Biochemist: The target is the large ribosomal subunit protein bL9 from Cytophaga hutchinsonii.

Target sequence: MEVILKEDIKGLGYKNDLVQVKAGYGNNFLIPRGYAINATVSAKKVVAENIKQAAHKAEKLKKDAVATSEKIAGLALEIAAKVGDTGKIFGAVTSLQISDALAKKGISVDRKKIAFKGDVKDAGEHTALIDLHKEVKVELKFTVVAE

Starting minibinder: GESEELREKRYDEAWVRIGEEFKKAVAEKEAEIGEGDLEKEAILKELKNSLLAKLSKAENAEEIEKYFQEFLKALAQ

The two are predicted to dock like this:
Amino acid sequence: MEVILKEDIKGLGYKNDLVQVKAGYGNNFLIPRGYAINATVSAKKVVAENIKQAAHKAEKLKKDAVATSEKIAGLALEIAAKVGDTGKIFGAVTSLQISDALAKKGISVDRKKIAFKGDVKDAGEHTALIDLHKEVKVELKFTVVAE
Amino acid sequence: GESEELREKRYDEAWVRIGEEFKKAVAEKEAEIGEGDLEKEAILKELKNSLLAKLSKAENAEEIEKYFQEFLKALAQ
Repeated sequence: MEVILKEDIKGLGYKNDLVQVKAGYGNNFLIPRGYAINATVSAKKVVAENIKQAAHKAEKLKKDAVATSEKIAGLALEIAAKVGDTGKIFGAVTSLQISDALAKKGISVDRKKIAFKGDVKDAGEHTALIDLHKEVKVELKFTVVAE
Repeated sequence: GESEELREKRYDEAWVRIGEEFKKAVAEKEAEIGEGDLEKEAILKELKNSLLAKLSKAENAEEIEKYFQEFLKALAQ
């Protein structure tokens, strides 16, 4: 059976997703516990219409994400870390450090939307991948420097 | 083995029973945690989500019971 999720459930789907589940699970657990509703033709039409009504808002969000990506593409950040004699860093460079550094530049990005391109084990230049929007991804260049 | 009707009945009954037990177990854990303990609340949500994802893959009453018992064990730690 198909259900529409009422909340984000890691490993199952996001809020408002159409998810295929076994009928017993949907009818006797998910729906009575408030995690989902039945994906009736009427419920699907309401979700589709809400998406259309949000078209202008979604376009603004995409435009804002594009503007943010342009600011990020022009940045070069420095992240301080303890570095050994061989150029290896002690510990980890975290997405929180990247988020905080962006915030100091006036750019607000949720740390959960930040990933690293490869392993960050050495001082020098690295790249983070920032997911600003479903259709807007940007690379952020940063340099790990010795404290 | 069992007829298909009996197997489906046991499967559906397992969902209903587990749903009630899940409600009780979560309510008890929420009362134990108390309000404002954000770290413990996040751990509980992670445990609930892990169970919900595992239950989506359960093929029979035995798997439903297994995944739920694992959840209860993790919840009681």

Structural biologist: Every structure and binding effect we discuss is computed, not measured.

Biochemist: What happens to the binder with tyrosine in place of Leu52 and aspartate in place of Glu59?

Structural biologist: Predicted affinity falls sharply. In the parent, Leu52 on helix 2 nestles against the target's Ile9, Phe29 and Tyr35, and its backbone hydrogen-bonds to target Tyr25. The binder's loop residue Glu59 only grazes target Lys22. The variant has no reliable bound model, but tyrosine may fit that hydrophobic patch poorly.

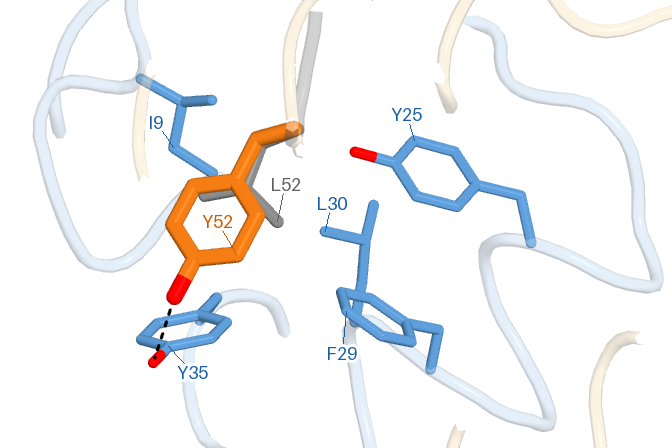
Tyrosine (orange) in place of binder Leu52 (gray), with target Ile9, Tyr25, Phe29 and Tyr35 in blue. Only one of the repeated predictions is pictured each time, with dashes for its possible hydrogen bonds; the discussion ignores those that don't recur across predictions.

Biochemist: And asparagine in place of Asp12, with tyrosine in place of Glu20?

Structural biologist: The rank is about the same, so the parent stays. Both mutations are on helix 1. Either residue at position 12 just brushes target Gly24 and Asn28. Tyr20 gives up the glutamate's salt bridge to target Arg33 and finds no lasting contact, which suggests the bridge is dispensable.

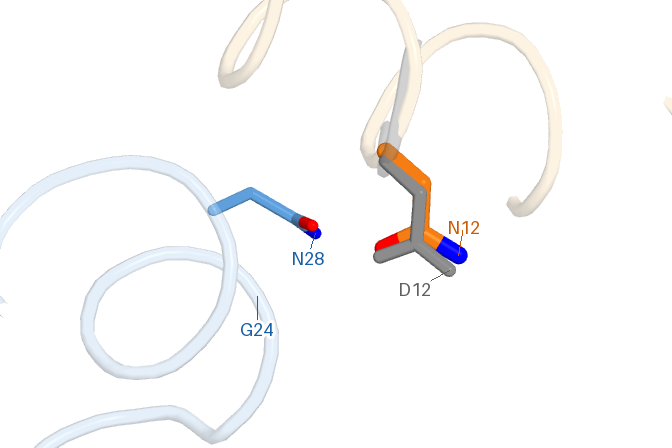
Asparagine in place of binder Asp12, near target Gly24 and Asn28.

Biochemist: What about phenylalanine in place of Asp12 and leucine in place of Lys48?

Structural biologist: That variant ranks far lower. Both original residues are peripheral, Asp12 by target Gly24 and Asn28, and Lys48 on helix 2 by target Tyr35. Such faint contacts don't explain the drop, and the variant cannot be placed with confidence.

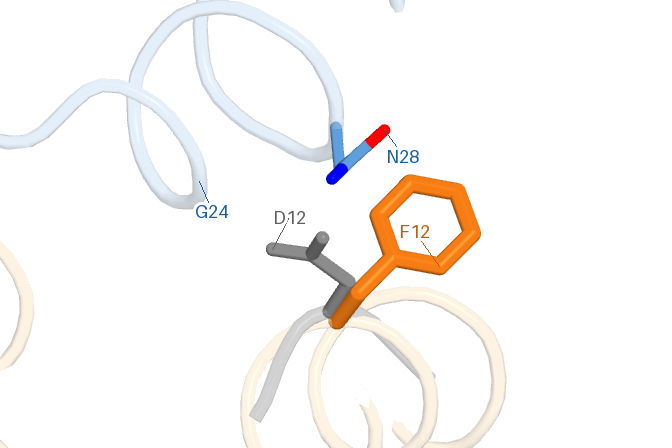
Phenylalanine in place of binder Asp12, overlaid on the parent's pose near target Gly24 and Asn28.

Biochemist: Phenylalanine in place of Gly19, and tyrosine in place of Lys45?

Structural biologist: It is a much poorer predicted binder. Gly19 on helix 1 lightly touches target Phe29 and Arg33, while Lys45 on helix 2 forms a salt bridge with target Glu7. The new geometry is uncertain, but a ring could crowd the space beside the glycine, and tyrosine cannot supply lysine's charge.

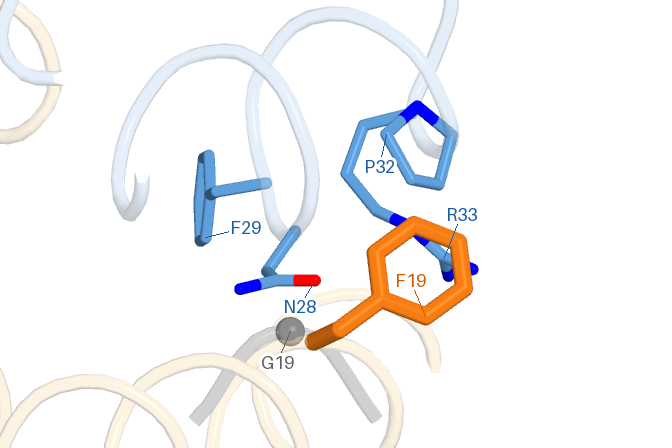
Phenylalanine in place of binder Gly19, overlaid on the parent's pose beside target Asn28, Phe29, Pro32 and Arg33.

Biochemist: How does serine in place of Asn49 fare with methionine in place of Leu52?

Structural biologist: The pair underperforms badly in silico. In the parent, both helix 2 residues rest against target Ile9, and the leucine also meets target Phe29 and Tyr35. No trustworthy complex emerges for the variant. Hydrophobicity alone may not suffice at position 52, though the shorter serine could also be responsible.

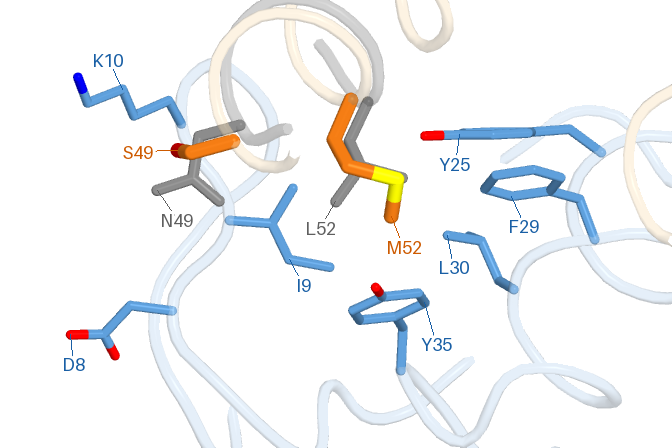
Methionine in place of binder Leu52 and serine in place of Asn49, with target Ile9, Lys10, Phe29 and Tyr35.

Biochemist: Suppose the binder has phenylalanine in place of Lys48 and aspartate in place of Lys57.

Structural biologist: That is computed to be strongly unfavorable. These helix 2 lysines only skim the target, at Tyr35 and Lys22 respectively. With the variant's placement unresolved, the contacts offer no explanation.

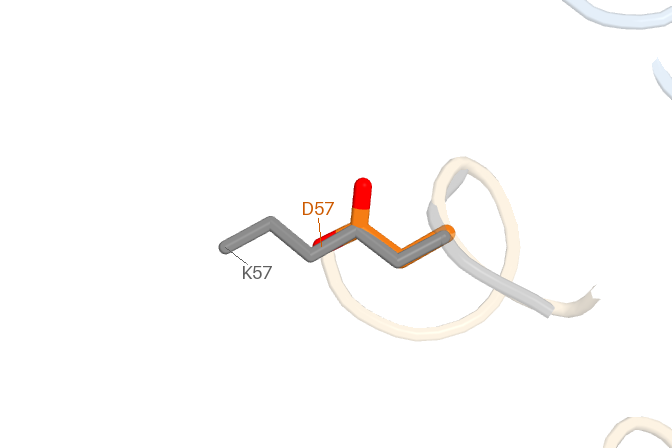
Aspartate in place of binder Lys57, overlaid on the parent's pose, with no target residue near enough to draw.

Biochemist: Alanine in place of Ile18, plus valine in place of Leu52?

Structural biologist: Predicted affinity falls steeply. Ile18 on helix 1 lies at the edge of target Phe29, the same ring that binder Leu52 presses against. Shortening both side chains may leave that ring poorly covered, although there is no dependable model to confirm it.

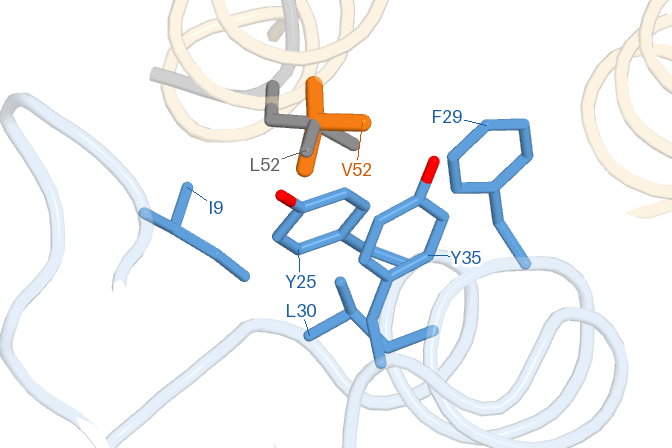
Valine in place of binder Leu52, among target Ile9, Tyr25, Phe29 and Tyr35.

Biochemist: What about tyrosine in place of Phe22 and valine in place of Ala53?

Structural biologist: This variant ranks higher and becomes the parent. On helix 1, Tyr22 keeps the ring's contacts with target Phe29 and Tyr35, reaches target Arg33, and adds a hydrogen bond to Tyr35. Val53 on helix 2 sits against target Gly11, as alanine does. Binder Asn49 also gains a hydrogen bond to the backbone of target Lys10. Neither mutation can be credited alone.

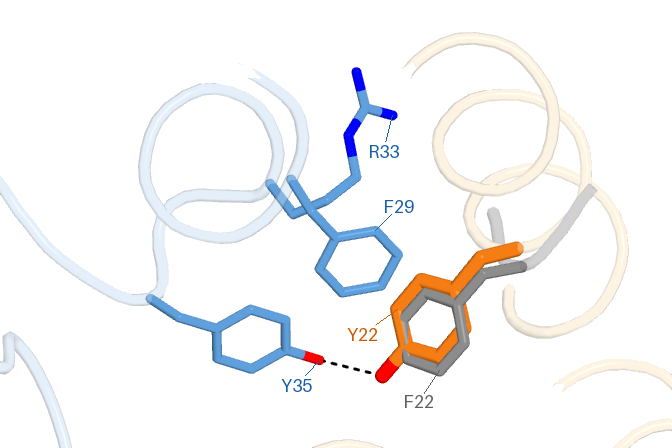
Tyrosine in place of binder Phe22, beside target Phe29, Arg33 and Tyr35.

Biochemist: And alanine in place of Glu5, with aspartate in place of Asn49?

Structural biologist: Predicted affinity rises, and both mutations carry forward. Position 5 on helix 1 has no persistent target contact either way. Asp49 keeps asparagine's packing against target Ile9 and Lys10 and its hydrogen bond to the Lys10 backbone. Binder Lys45 regains its salt bridge to target Glu7 and hydrogen-bonds to the backbone of target Asp8. A negative charge may suit the surroundings of Lys10, but its effect isn't isolated.

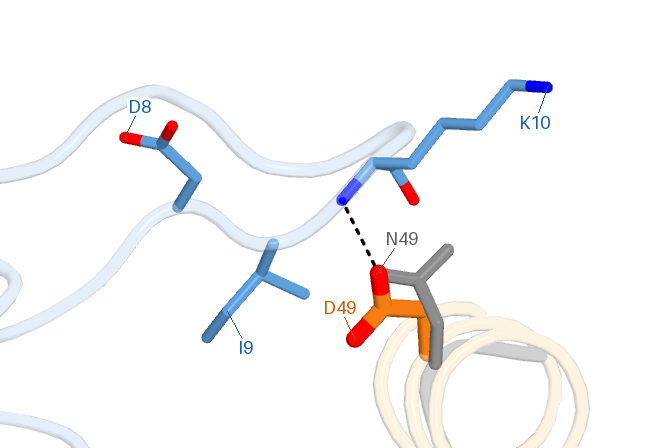
Aspartate in place of binder Asn49, alongside target Asp8, Ile9 and Lys10.

Biochemist: What does arginine in place of both Lys48 and Ala58 do?

Structural biologist: It makes a poorer predicted binder. Unlike the peripheral lysine, Arg48 leans on target Tyr35 and bonds to target Glu7 and the Asp8 backbone, but binder Lys45 loses those same bonds. In the loop, Arg58 loses alanine's backbone hydrogen bond to target Lys22. The new contacts therefore seem largely to displace existing ones.

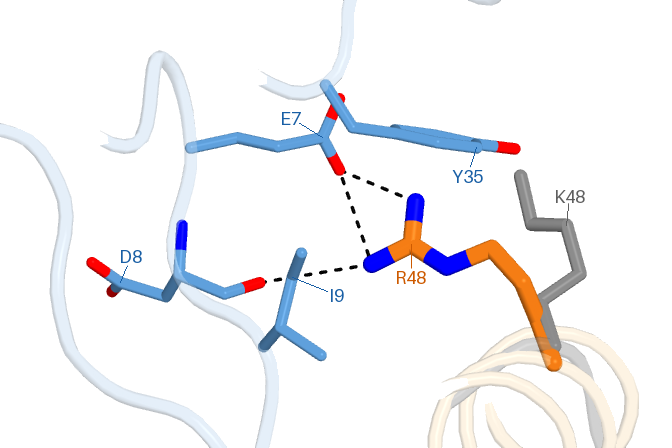
Arginine in place of binder Lys48, with target Glu7, Asp8, Ile9 and Tyr35.

Biochemist: Valine in place of Leu52, now with alanine in place of Leu55?

Structural biologist: This ranks far below the parent. Val52 keeps leucine's partners, but Ala55 on helix 2 loses target Phe29 and retains only Tyr25. Binder Trp15 loses target Asn28, and binder Asp49 comes near the like-charged target Glu7. Thinner hydrophobic packing plausibly contributes, despite new contacts from binder Tyr11 to target Lys22 and Gly24.

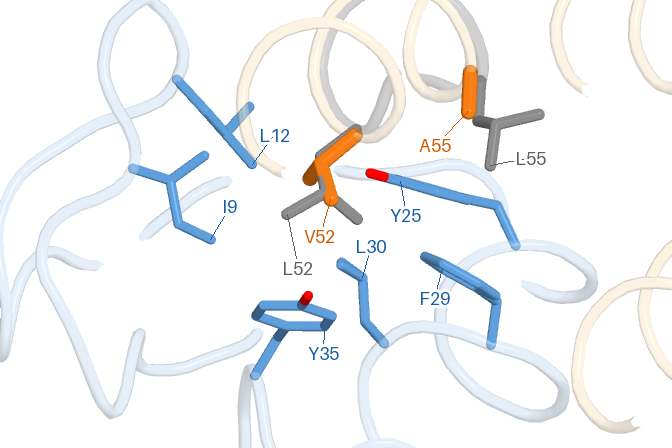
Valine in place of binder Leu52 and alanine in place of Leu55, with target Ile9, Tyr25, Phe29 and Tyr35.

Biochemist: How about alanine in place of Lys23 and glutamate in place of Lys57?

Structural biologist: Predicted affinity is essentially unchanged, and the parent stays. Ala23 on helix 1 still touches target Arg33 without lysine's like charge, and the Glu57 backbone gains a hydrogen bond to target Lys22. However, binder Glu20 loses its salt bridge to Arg33. These effects may cancel, or each may be small.

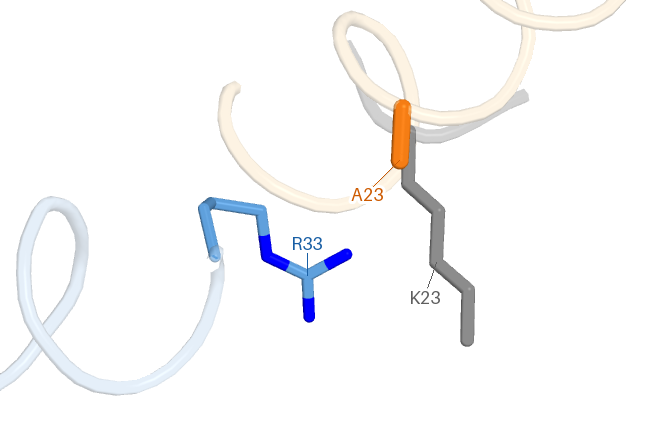
Alanine in place of binder Lys23, next to target Arg33.

Biochemist: Phenylalanine in place of Tyr22, and serine in place of Asp49?

Structural biologist: The variant underperforms in silico. Phe22 keeps its aromatic neighbors but loses target Arg33 and the hydrogen bond to target Tyr35. Ser49 hardly reaches target Ile9 and Lys10 and loses the bond to the latter's backbone, while binder Lys45 releases target Glu7 and Asp8. A looser hold on that target loop is a plausible cause.

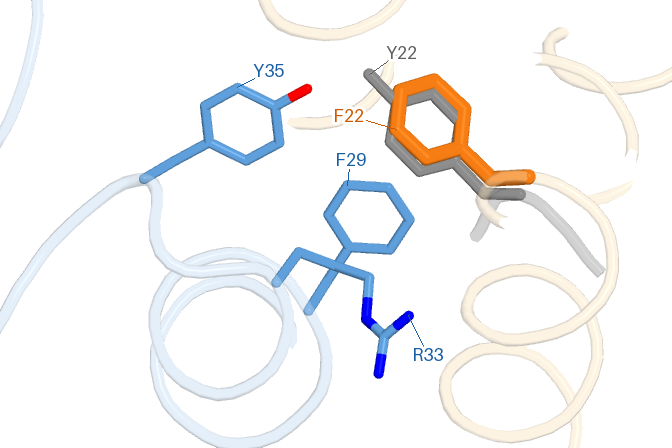
Phenylalanine in place of binder Tyr22, beside target Phe29, Arg33 and Tyr35.

Biochemist: What happens with asparagine in place of both Asp12 and Trp15?

Structural biologist: It outperforms the parent in silico and replaces it. Asn12 stays peripheral. On helix 1, Asn15 keeps tryptophan's contacts with target Tyr25, Asn28 and Phe29 but gives up Gly24, and binder Tyr11 now settles against target Lys22 and Gly24. The smaller residue may let the helix seat more comfortably, though the two mutations are not separated here.

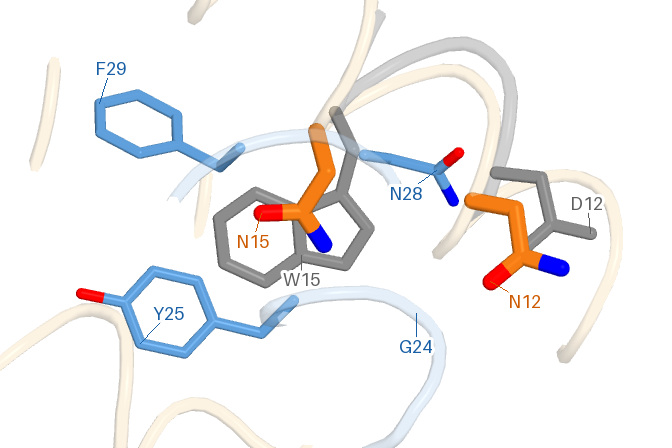
Asparagine in place of binder Trp15 and Asp12, facing target Gly24, Tyr25, Asn28 and Phe29.

Biochemist: And phenylalanine in place of Tyr22, with glutamine in place of Lys23?

Structural biologist: It ranks about level with the parent and isn't kept. Phe22 again loses target Arg33 and the hydrogen bond to target Tyr35, and binder Ile18 slips off target Phe29. Gln23 swaps a like-charge approach to Arg33 for a hydrogen bond, which might compensate.

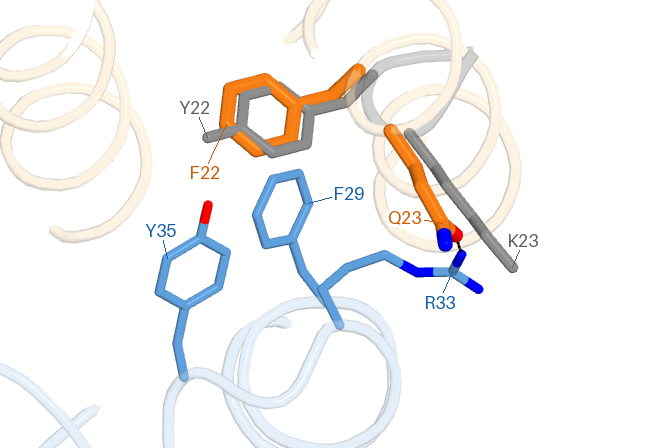
Phenylalanine in place of binder Tyr22 and glutamine in place of Lys23, with target Phe29, Arg33 and Tyr35.

Biochemist: Isoleucine in place of Val16, plus tyrosine in place of Lys23?

Structural biologist: That is computed to be roughly neutral, so the parent stands. On helix 1, Ile16 meets target Asn28 as valine does, and Tyr23 still lies against target Arg33. Removing the positive charge there again brings no evident benefit.

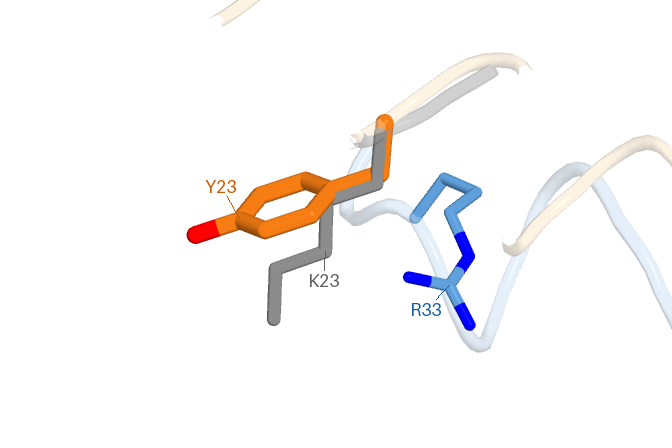
Tyrosine in place of binder Lys23, next to target Arg33.

Biochemist: What about valine in place of Ile18 and phenylalanine in place of Tyr22?

Structural biologist: Predicted affinity holds about steady, and neither mutation carries forward. Val18 still reaches target Phe29. Phe22 keeps target Phe29 and Tyr35, without the hydrogen bond or the Arg33 contact. This suggests the ring matters more than the hydroxyl, and makes serine the likelier liability in the earlier pairing of Phe22 with Ser49.

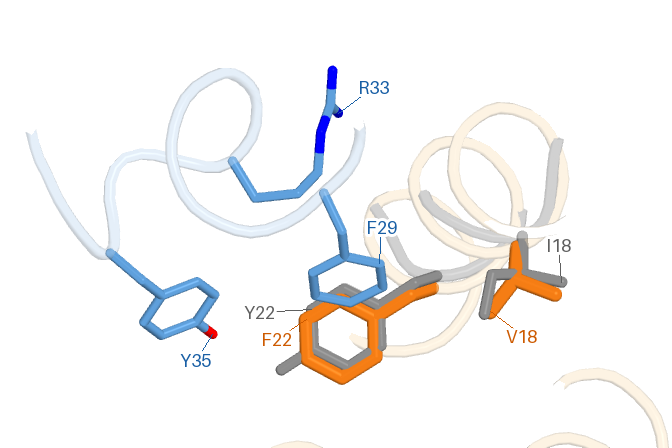
Phenylalanine in place of binder Tyr22 and valine in place of Ile18, with target Phe29, Arg33 and Tyr35.

Biochemist: Which design ranks highest overall?

Structural biologist: The current parent, which ranks far above the start and has a confidently predicted interface. It carries alanine in place of Glu5, asparagine in place of Asp12 and Trp15, tyrosine in place of Phe22, aspartate in place of Asn49 and valine in place of Ala53.

Its sequence: GESEALREKRYNEANVRIGEEYKKAVAEKEAEIGEGDLEKEAILKELKDSLLVKLSKAENAEEIEKYFQEFLKALAQ

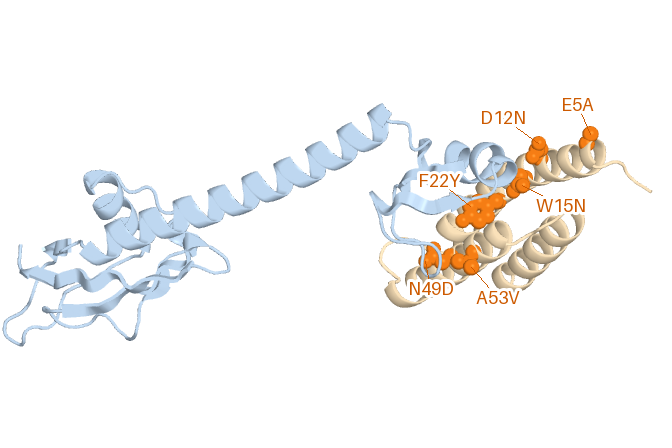
The final complex, with the target pale blue, the binder pale orange and side chains that differ from the start as orange spheres.

Biochemist: So what does this target want from a binder?

Structural biologist: The predictions favor hydrophobic cover over the target's Ile9, Tyr25, Phe29 and Tyr35. The binder supplies it with leucines at 52 and 55, an aromatic ring at 22, and isoleucine or valine at 18. Position 15 needs no large ring: asparagine there is favored alongside Asn12, with binder Tyr11 covering target Lys22 and Gly24.

Along the target loop from Glu7 to Gly11, the favored binder has lysine at 45 for the salt bridge, aspartate at 49 to bond to the target backbone, and valine at 53. Binder positions 20 and 23, near target Arg33, appear tolerant.

The predictions disfavor every variant that replaces binder Leu52 or Lys48 or puts serine at 49. They also disfavor those with alanine at 55, or phenylalanine at 19 together with tyrosine at 45. Because the mutations come in pairs, these preferences are inferences, and keeping Leu52 has the most consistent support.